# Side-chain changes in a minibinder against phage PVL protein

A helical tryptophan is the most distinctive residue of this site on the target, a phage PVL protein from Bacillales. A nonpolar patch, a strand and several loops complete the surface facing the 85-residue minibinder. All structures and outcomes here were computed by prediction, not measured.

Target sequence: MVKIKRKVEMTLPELIEWAWKNGVKEKAFYSNLDGGSVYFDKIQNLSIEHEIAINETFTVEVEEEITEDTKLDTVLEIYNDKHHPGSVSSVIQKNTSINNIMEYNPSYFNTECLYLVNEDMTLTLVWKDGELVGDE

Starting binder: GKAKYRATFRFRPPDSQDGGEPEELIYDVDNREEAVAYLRQFLEDYHSDNPDPSDYDPDDDNLPPFRFYVSIRPLPPGESSSSSQ

A model of the two together, with the target as the first chain:
Amino acid sequence: MVKIKRKVEMTLPELIEWAWKNGVKEKAFYSNLDGGSVYFDKIQNLSIEHEIAINETFTVEVEEEITEDTKLDTVLEIYNDKHHPGSVSSVIQKNTSINNIMEYNPSYFNTECLYLVNEDMTLTLVWKDGELVGDE
Amino acid sequence: GKAKYRATFRFRPPDSQDGGEPEELIYDVDNREEAVAYLRQFLEDYHSDNPDPSDYDPDDDNLPPFRFYVSIRPLPPGESSSSSQ
């Protein structure tokens, strides 16, 4: 298994619950829409320094442990196809593991890498060249 | 009561065009989970009534998108809920 750091988009209640659960202290998080901030102090009291929009979200970097058998929500598979030499192709895989993707791929797939697709549509590399990739 | 936290939500109602005072909702709760539950309800109530702030048009002199302030803090001993309203 490896640890990865990835960005997760959270609503304000999700951010608060996550921050308290993870012991976040003396740290600010910046809103995606308006650039306002949510601050957690040394004893985890919450304050907001500016008014924020009601539909506001926050991009949070989290650590997650994964294996080749971990079920992932949305994975971007980059592969080349023997029938089209030199091409680069992609497919979205949902609710599946790296091992399951490799087992069920057509025989003419040469998988280059797999990315986890984050809620904010950024990508986190999780598999390349036959191996899990982590940020440990 | 034995409330330990105060959740304060301050906002300006979407139809307030005369520059009126912001409104406050204050909840004195026993734990942080209750404070977040009130926050979730506040956000759901707003989304139900005002579903799309992206329809805001600044060139039309319309009200800005709905905005709010939130604070969740421990209560000092001896403070009472909402009685300051």
């Amino acid at each position: 298994m490896v640890k990865i750091k990835r960005k997760v988009e959270m609503t304000l209640p999700e951010l608060i619950e996550w921050a308290w659960k993870n012991g976040v202290k003396e740290k600010a998080f910046y809103s995606n829409l308006d650039g306002g901030s949510v601050y957690f102090d040394k004893i985890q009291n919450l304050s907001i320094e500016h008014e924020i929009a009601i539909n506001e979200t926050f991009t949070v970097e989290v650590e997650e442990e994964i294996t080749e058998d971990t079920k992932l929500d949305t994975v971007l598979e980059i592969y080349n196809d023997k029938h089209h030499p030199g091409s680069v192709s992609s497919v979205i895989q949902k609710n599946t593991s790296i091992n399951n993707i490799m087992e069920y791929n057509p025989s003419y797939f040469n998988t280059e890498c797999l990315y986890l697709v984050n809620e904010d549509m950024t990508l986190t590399l999780v598999w390349k060249d036959g191996e899990l990739v982590g940020d440990e | 009561g034995k409330a330990k936290y105060r959740a304060t939500f301050r906002f300006r109602p979407p139809d307030s065009q005369d520059g009126g005072e912001p409104e406050e909702l204050i909840y004195d709760v026993d734990n942080r989970e209750e404070a977040v539950a009130y926050l979730r309800q506040f956000l759901e109530d707003y989304h139900s009534d005002n579903p799309d702030p992206s329809d805001y048009d600044p060139d039309d002199d319309n009200l800005p998108p709905f905005r709010f302030y939130v604070s969740i803090r421990p209560l000092p001993p001896g403070e009472s809920s909402s009685s300051s309203q």

Initially, the binder's helix lay against target Leu12, Pro13, Glu17 and Trp20, while its third strand and the preceding loop followed target Asn45 to Ile54. Throughout, mutated residues belong to the binder and their contact partners to the target.

## Step 1. His47Arg/Tyr69Arg

Helical His47 grazed target Ile54, and strand residue Tyr69 rested on Ile48. Once His47Arg/Tyr69Arg was made, the predicted interaction was strengthened, and both mutations were kept. Arg47 had no steady contact, whereas Arg69 met Glu51, and binder Val70 gained a backbone hydrogen bond to Ile48. A positive charge may suit this acidic loop, although neither mutation was tested alone.

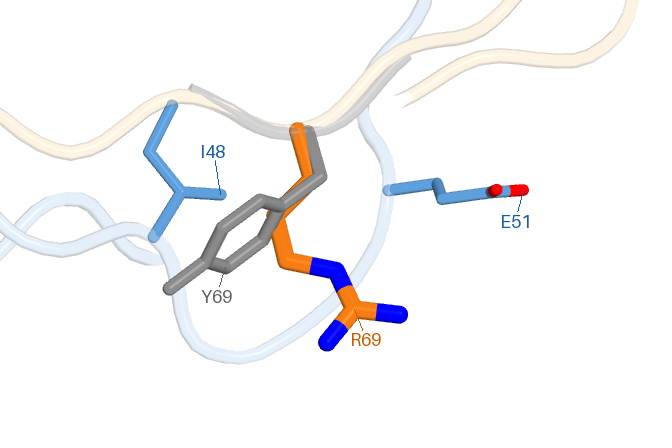
Tyr69Arg beside target Ile48 and Glu51, with the old side chain gray, the new one orange and target residues blue. These views use one predicted model apiece and draw its polar contacts as dashes; the text follows the consensus of the predictions, so the two can differ.

## Step 2. Val70Leu

Strand residue Val70 packed against target Leu46 and Ile48 and bonded to the latter's backbone. The modelled interaction benefited from Val70Leu, which was carried forward. Leucine retained these contacts, and binder Arg69 additionally reached Glu49. The longer side chain probably filled the nonpolar space better.

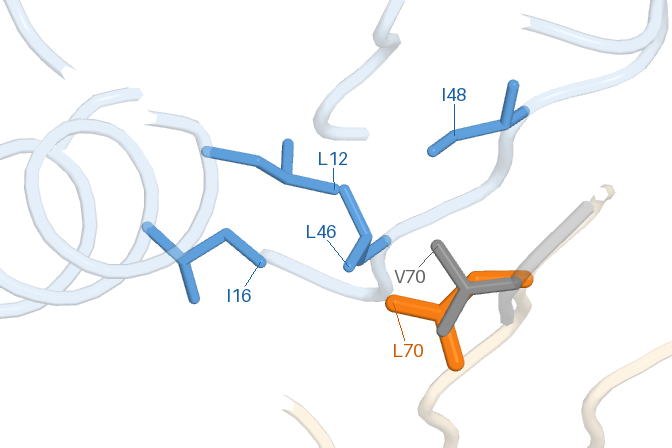
Val70Leu among target Leu12, Ile16, Leu46 and Ile48.

## Step 3. Val36Ile

From the helix, Val36 touched target Pro13, Glu17 and Trp20. The Val36Ile mutant preserved predicted binding, leaving the running best unchanged. Isoleucine gained Ile16 but lost Pro13, apparently an even exchange.

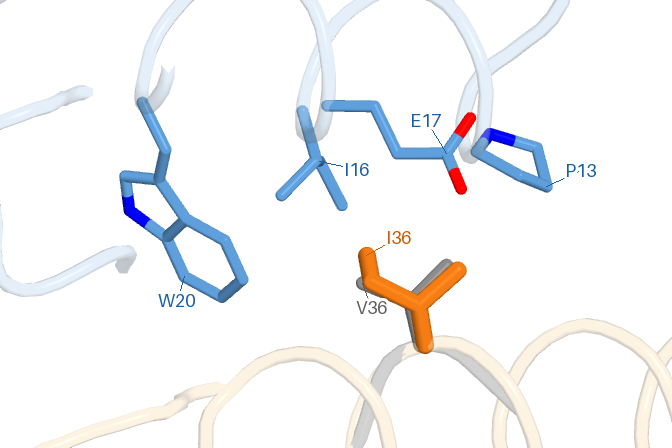
Val36Ile with target Pro13, Ile16, Glu17 and Trp20.

## Step 4. Val36Leu/Phe66Leu/Ser71Thr/Pro74Arg

Val36 was changed again, along with loop residue Phe66, which packed on and backbone-bonded to target Ile54. In the strand, Ser71 brushed Leu46 and Ser47, and Pro74 lay against Asn45. As a result of these mutations, predicted affinity increased, and all four entered the running best.

Leu36 reached Ile16 while keeping valine's partners, and Leu66 maintained both interactions with Ile54. Thr71 settled on Ser47, and Arg74 made a backbone hydrogen bond to Asn45. Fuller packing and the added bond could each have helped, but their contributions were not separated.

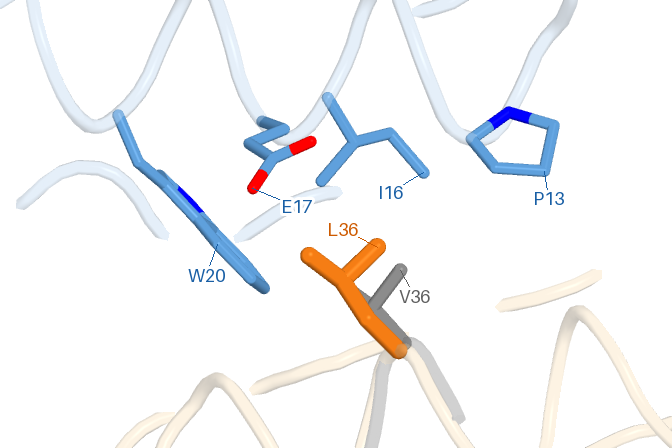
Val36Leu with target Pro13, Ile16, Glu17 and Trp20.

## Step 5. Pro13Asp/Arg47Ala/Asn50Arg/Pro51Arg

The binder's loop prolines 13 and 51 had no steady contacts, while Arg47 now skimmed target Ile54 and loop residue Asn50 packed against it. When this set was tried, modelled binding held steady, and it was not adopted. Ala47 still skimmed Ile54, and the other new residues made no lasting contact, suggesting that these positions were peripheral.

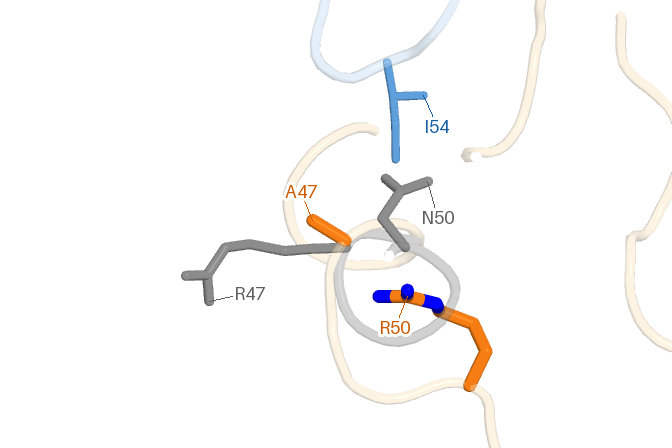
Arg47Ala and Asn50Arg near target Ile54.

## Step 6. Leu36Tyr

Leu36 spanned target Pro13, Ile16, Glu17 and Trp20. Once Leu36Tyr was made, the predicted interaction was severely undermined, so leucine stayed. Tyrosine touched only Pro13. Binder Leu39 lost its packing on Leu12 and Pro13, and binder Arg40 on Pro13, despite a new salt bridge from binder Arg67 to Glu56. The rigid ring probably pushed the helices apart.

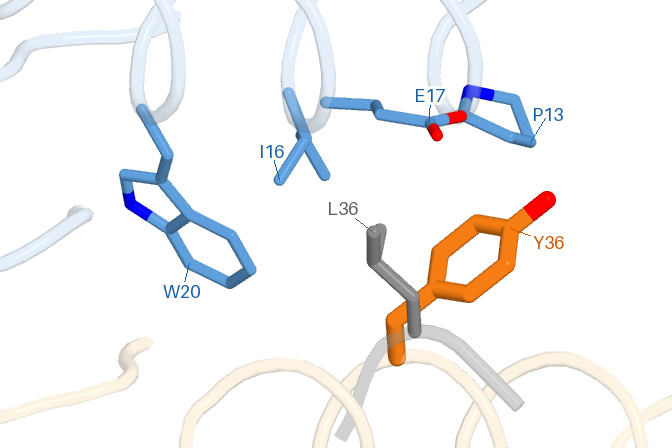
Leu36Tyr with target Pro13, Ile16, Glu17 and Trp20.

## Step 7. Arg32Leu/Tyr46Leu

On the helix, Arg32 lay against target Trp20 and hydrogen-bonded to Gln44, while Tyr46 only grazed Ile54. The computed interaction between the target and this variant suffered, and the pair was discarded. Leu32 kept Trp20 but could not bond to Gln44, and Leu46 of the binder packed on Ile54. Losing arginine's hydrogen bond and its charge beside the aromatic ring may have been costly, though the second mutation cannot be excluded.

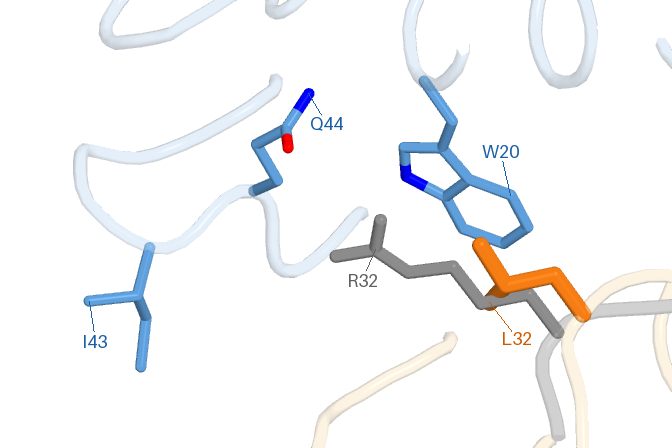
Arg32Leu near target Trp20, Ile43 and Gln44.

## Step 8. Leu70Ile

Leu70 contacted both Leu46 and Ile48 of the target. The Leu70Ile mutant showed diminished predicted binding and was set aside. Isoleucine retained Ile48 and its backbone bond but lost Leu46. Since leucine also surpassed valine, branching next to the backbone appeared to fit less well here.

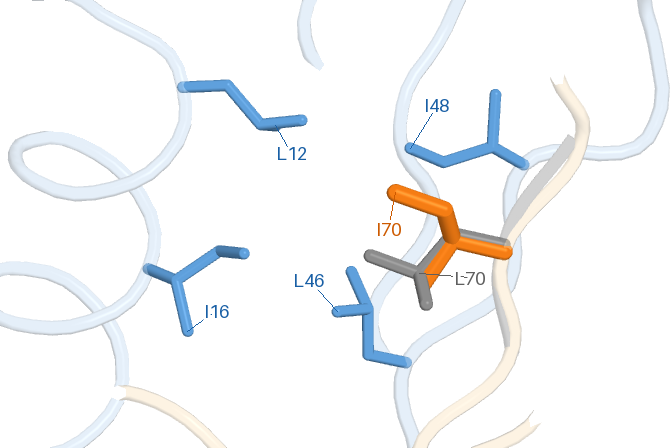
Leu70Ile among target Leu12, Ile16, Leu46 and Ile48.

## Step 9. Arg32Tyr/Arg67Leu/Arg69Val/Ile72Tyr

Arg32 engaged target Trp20 and Gln44. Loop residue Arg67 formed a salt bridge with Asp34 and contacted Glu51 and Ile52, while Arg69 lay along Glu49, His50 and Glu51. Strand residue Ile72 packed on Trp20 and Leu46, bonding to the Leu46 backbone. As a result of these mutations, predicted affinity decreased sharply, and none was kept.

The binder shifted. Both tyrosines met Trp20, but the bonds to Gln44, Asp34 and Leu46 disappeared, and Val69 merely brushed Ile48. Crowding at the tryptophan and the removal of positive charge were both plausible causes.

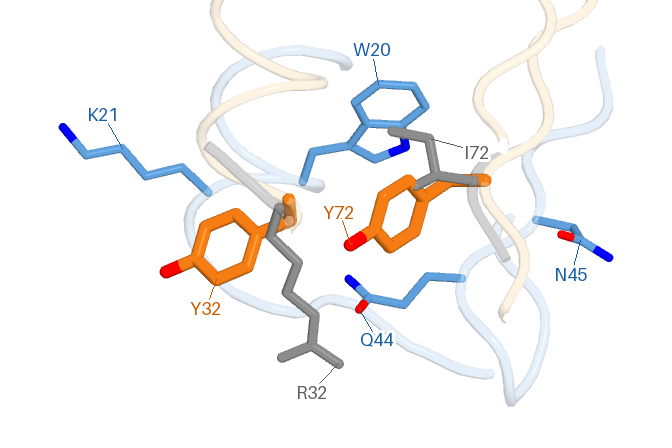
Ile72Tyr and Arg32Tyr near target Trp20, Lys21, Gln44 and Asn45, with the old binder superimposed on the new pose.

## Step 10. Asn50Ser

Asn50 rested on target Ile54. When Asn50Ser was tried, modelled binding held steady, and asparagine remained. The shorter serine scarcely reached Ile54, again suggesting that this contact mattered little.

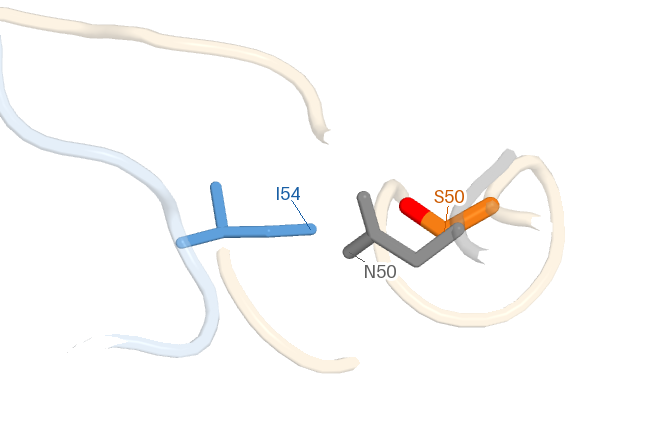
Asn50Ser beside target Ile54.

## Step 11. Arg32Val/Leu39Phe/Arg67Trp/Ile72Arg

Arg32 and Ile72 both touched target Trp20, helical Leu39 covered Leu12 and Pro13, and Arg67 paired with Asp34. Once these mutations were made, the predicted interaction was greatly undermined, and the variant was dropped. No reliable binding arrangement emerged, so its contacts could not explain the result. On chemical grounds, a charge replacing Ile72 or added bulk at position 39 might have disrupted nonpolar packing.

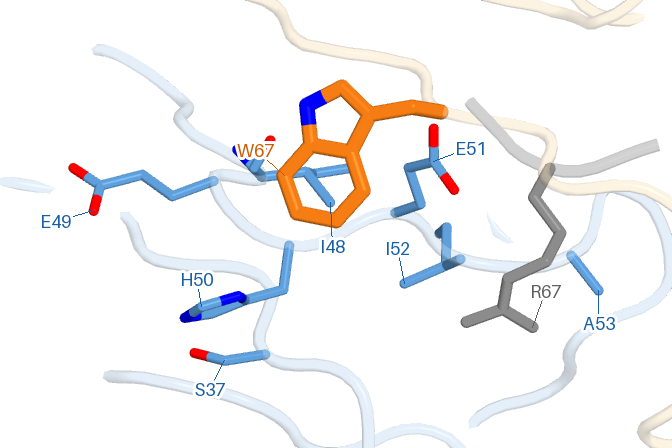
Arg67Trp near target Ser37 and Ile48 to Ala53, with the variant overlaid on the earlier design's pose.

## Step 12. Leu36Phe/Leu43Ala

Leu36 sat against the target helix, and Leu43, further along the binder helix, bridged target Pro13 and Ile54. The modelled interaction suffered heavily with Leu36Phe/Leu43Ala, and both leucines were retained. Phe36 lost Trp20, and Ala43 lost Pro13. As with tyrosine, a ring seemed ill suited to position 36, although a gap left by alanine may also have contributed.

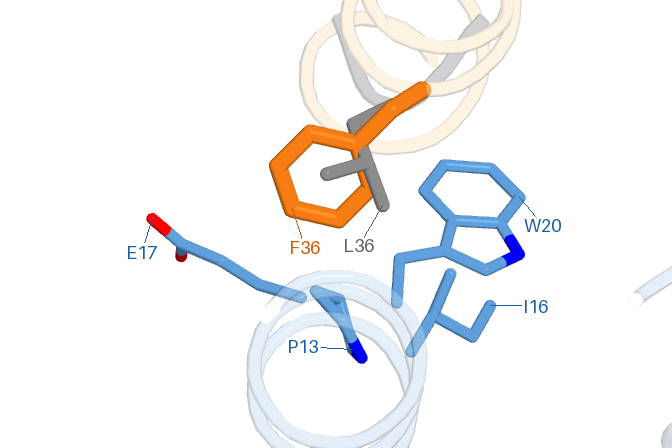
Leu36Phe with target Pro13, Ile16, Glu17 and Trp20.

## Step 13. Leu43Met/Ser48Arg

Leu43 linked target Pro13 and Ile54, whereas helical Ser48 had no steady partner. The double mutant preserved predicted binding without replacing the running best. Methionine, similarly sized and nonpolar, kept both contacts, and Arg48 found none. Binder Phe68 lost its packing on Ile52 at no evident cost.

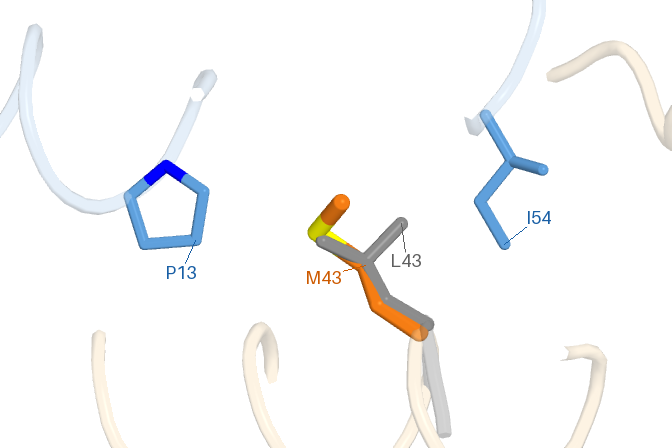
Leu43Met beside target Pro13 and Ile54.

## Step 14. Arg67Lys/Arg73Ile

Arg67 bonded to target Asp34 and the Glu51 backbone, and strand residue Arg73 leaned on Asn45. Following Arg67Lys/Arg73Ile, predicted affinity held, and the running best stood. Lys67 lost both bonds but packed along Glu51, Ile52 and Ala53, while Ile73 still met Asn45. The salt bridge thus appeared dispensable, at least with the positive charge retained.

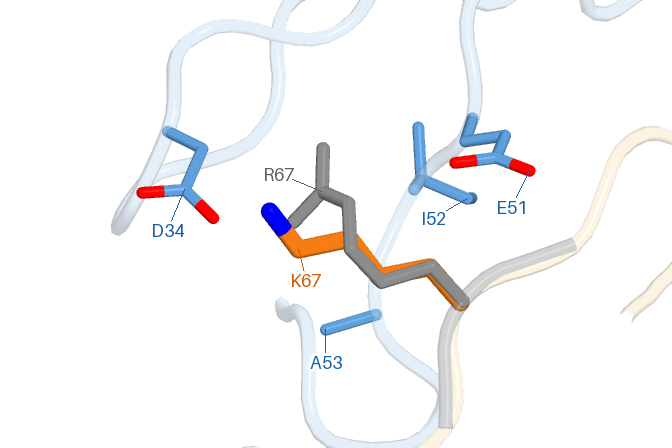
Arg67Lys with target Asp34, Glu51, Ile52 and Ala53.

## Step 15. Leu36Met

Leu36 touched target Pro13, Ile16, Glu17 and Trp20. When Leu36Met was tried, computed binding stayed level, and leucine was kept. Methionine reproduced all these contacts, presumably because its flexible chain could adapt to the same space.

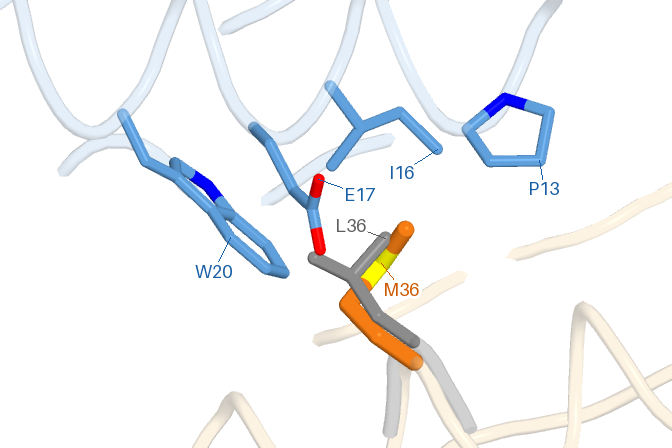
Leu36Met with target Pro13, Ile16, Glu17 and Trp20.

## Step 16. Arg47Lys

Arg47 lay at the edge of target Ile54. Once Arg47Lys was made, the predicted interaction remained as in the running best, which was retained. Lysine made the same glancing contact, consistent with a position of little influence.

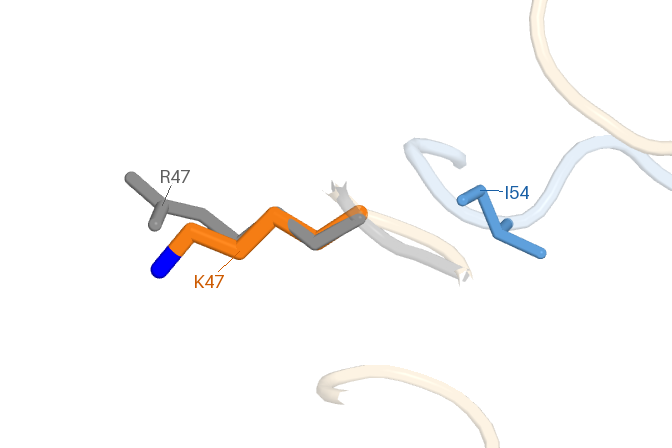
Arg47Lys near target Ile54.

## The resulting design

The best design overall came from step 4 and carried Val36Leu/His47Arg/Phe66Leu/Tyr69Arg/Val70Leu/Ser71Thr/Pro74Arg. Its interface was confidently modelled, and its predicted binding was far better than that of the starting design.

Final binder: GKAKYRATFRFRPPDSQDGGEPEELIYDVDNREEALAYLRQFLEDYRSDNPDPSDYDPDDDNLPPLRFRLTIRRLPPGESSSSSQ

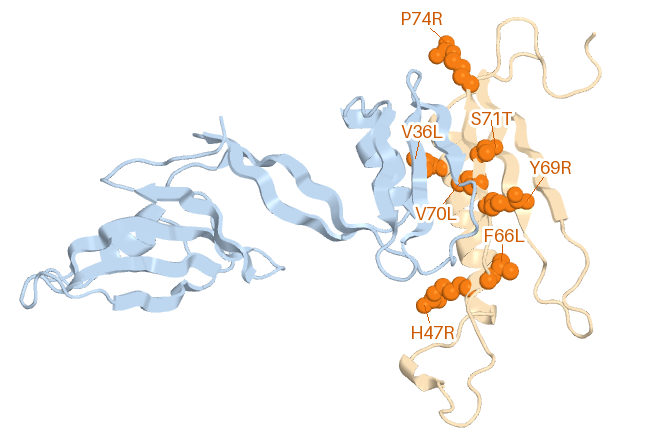
The whole final complex, with the target pale blue, the binder pale orange and side chains differing from the start as orange spheres.

## What this target wants from a binder

The predictions favored aliphatic side chains against the target's nonpolar patch. Leucine at binder position 70, contacting target Leu46 and Ile48, surpassed both valine and isoleucine. Leucine or methionine suited positions 36 and 43. Binder Leu39, Phe68 and Ile72 completed this core, supported by backbone bonds from positions 66, 68, 70, 72 and 74, although none was tested individually.

Around the core, the favored designs had positive residues: binder Arg32 at target Trp20 and Gln44, Arg40 at Glu17, and Arg69 with arginine or lysine at position 67 along the acidic loop. This evidence was less direct, coming from combined mutations or contacts alone. Binder positions 47, 48 and 50 tolerated change.

The predictions argued most clearly against an aromatic ring at binder position 36 and branching next to the backbone at position 70. More tentatively, they disfavored removing Arg32, shrinking Leu43, or replacing Ile72 with a bulky or charged residue.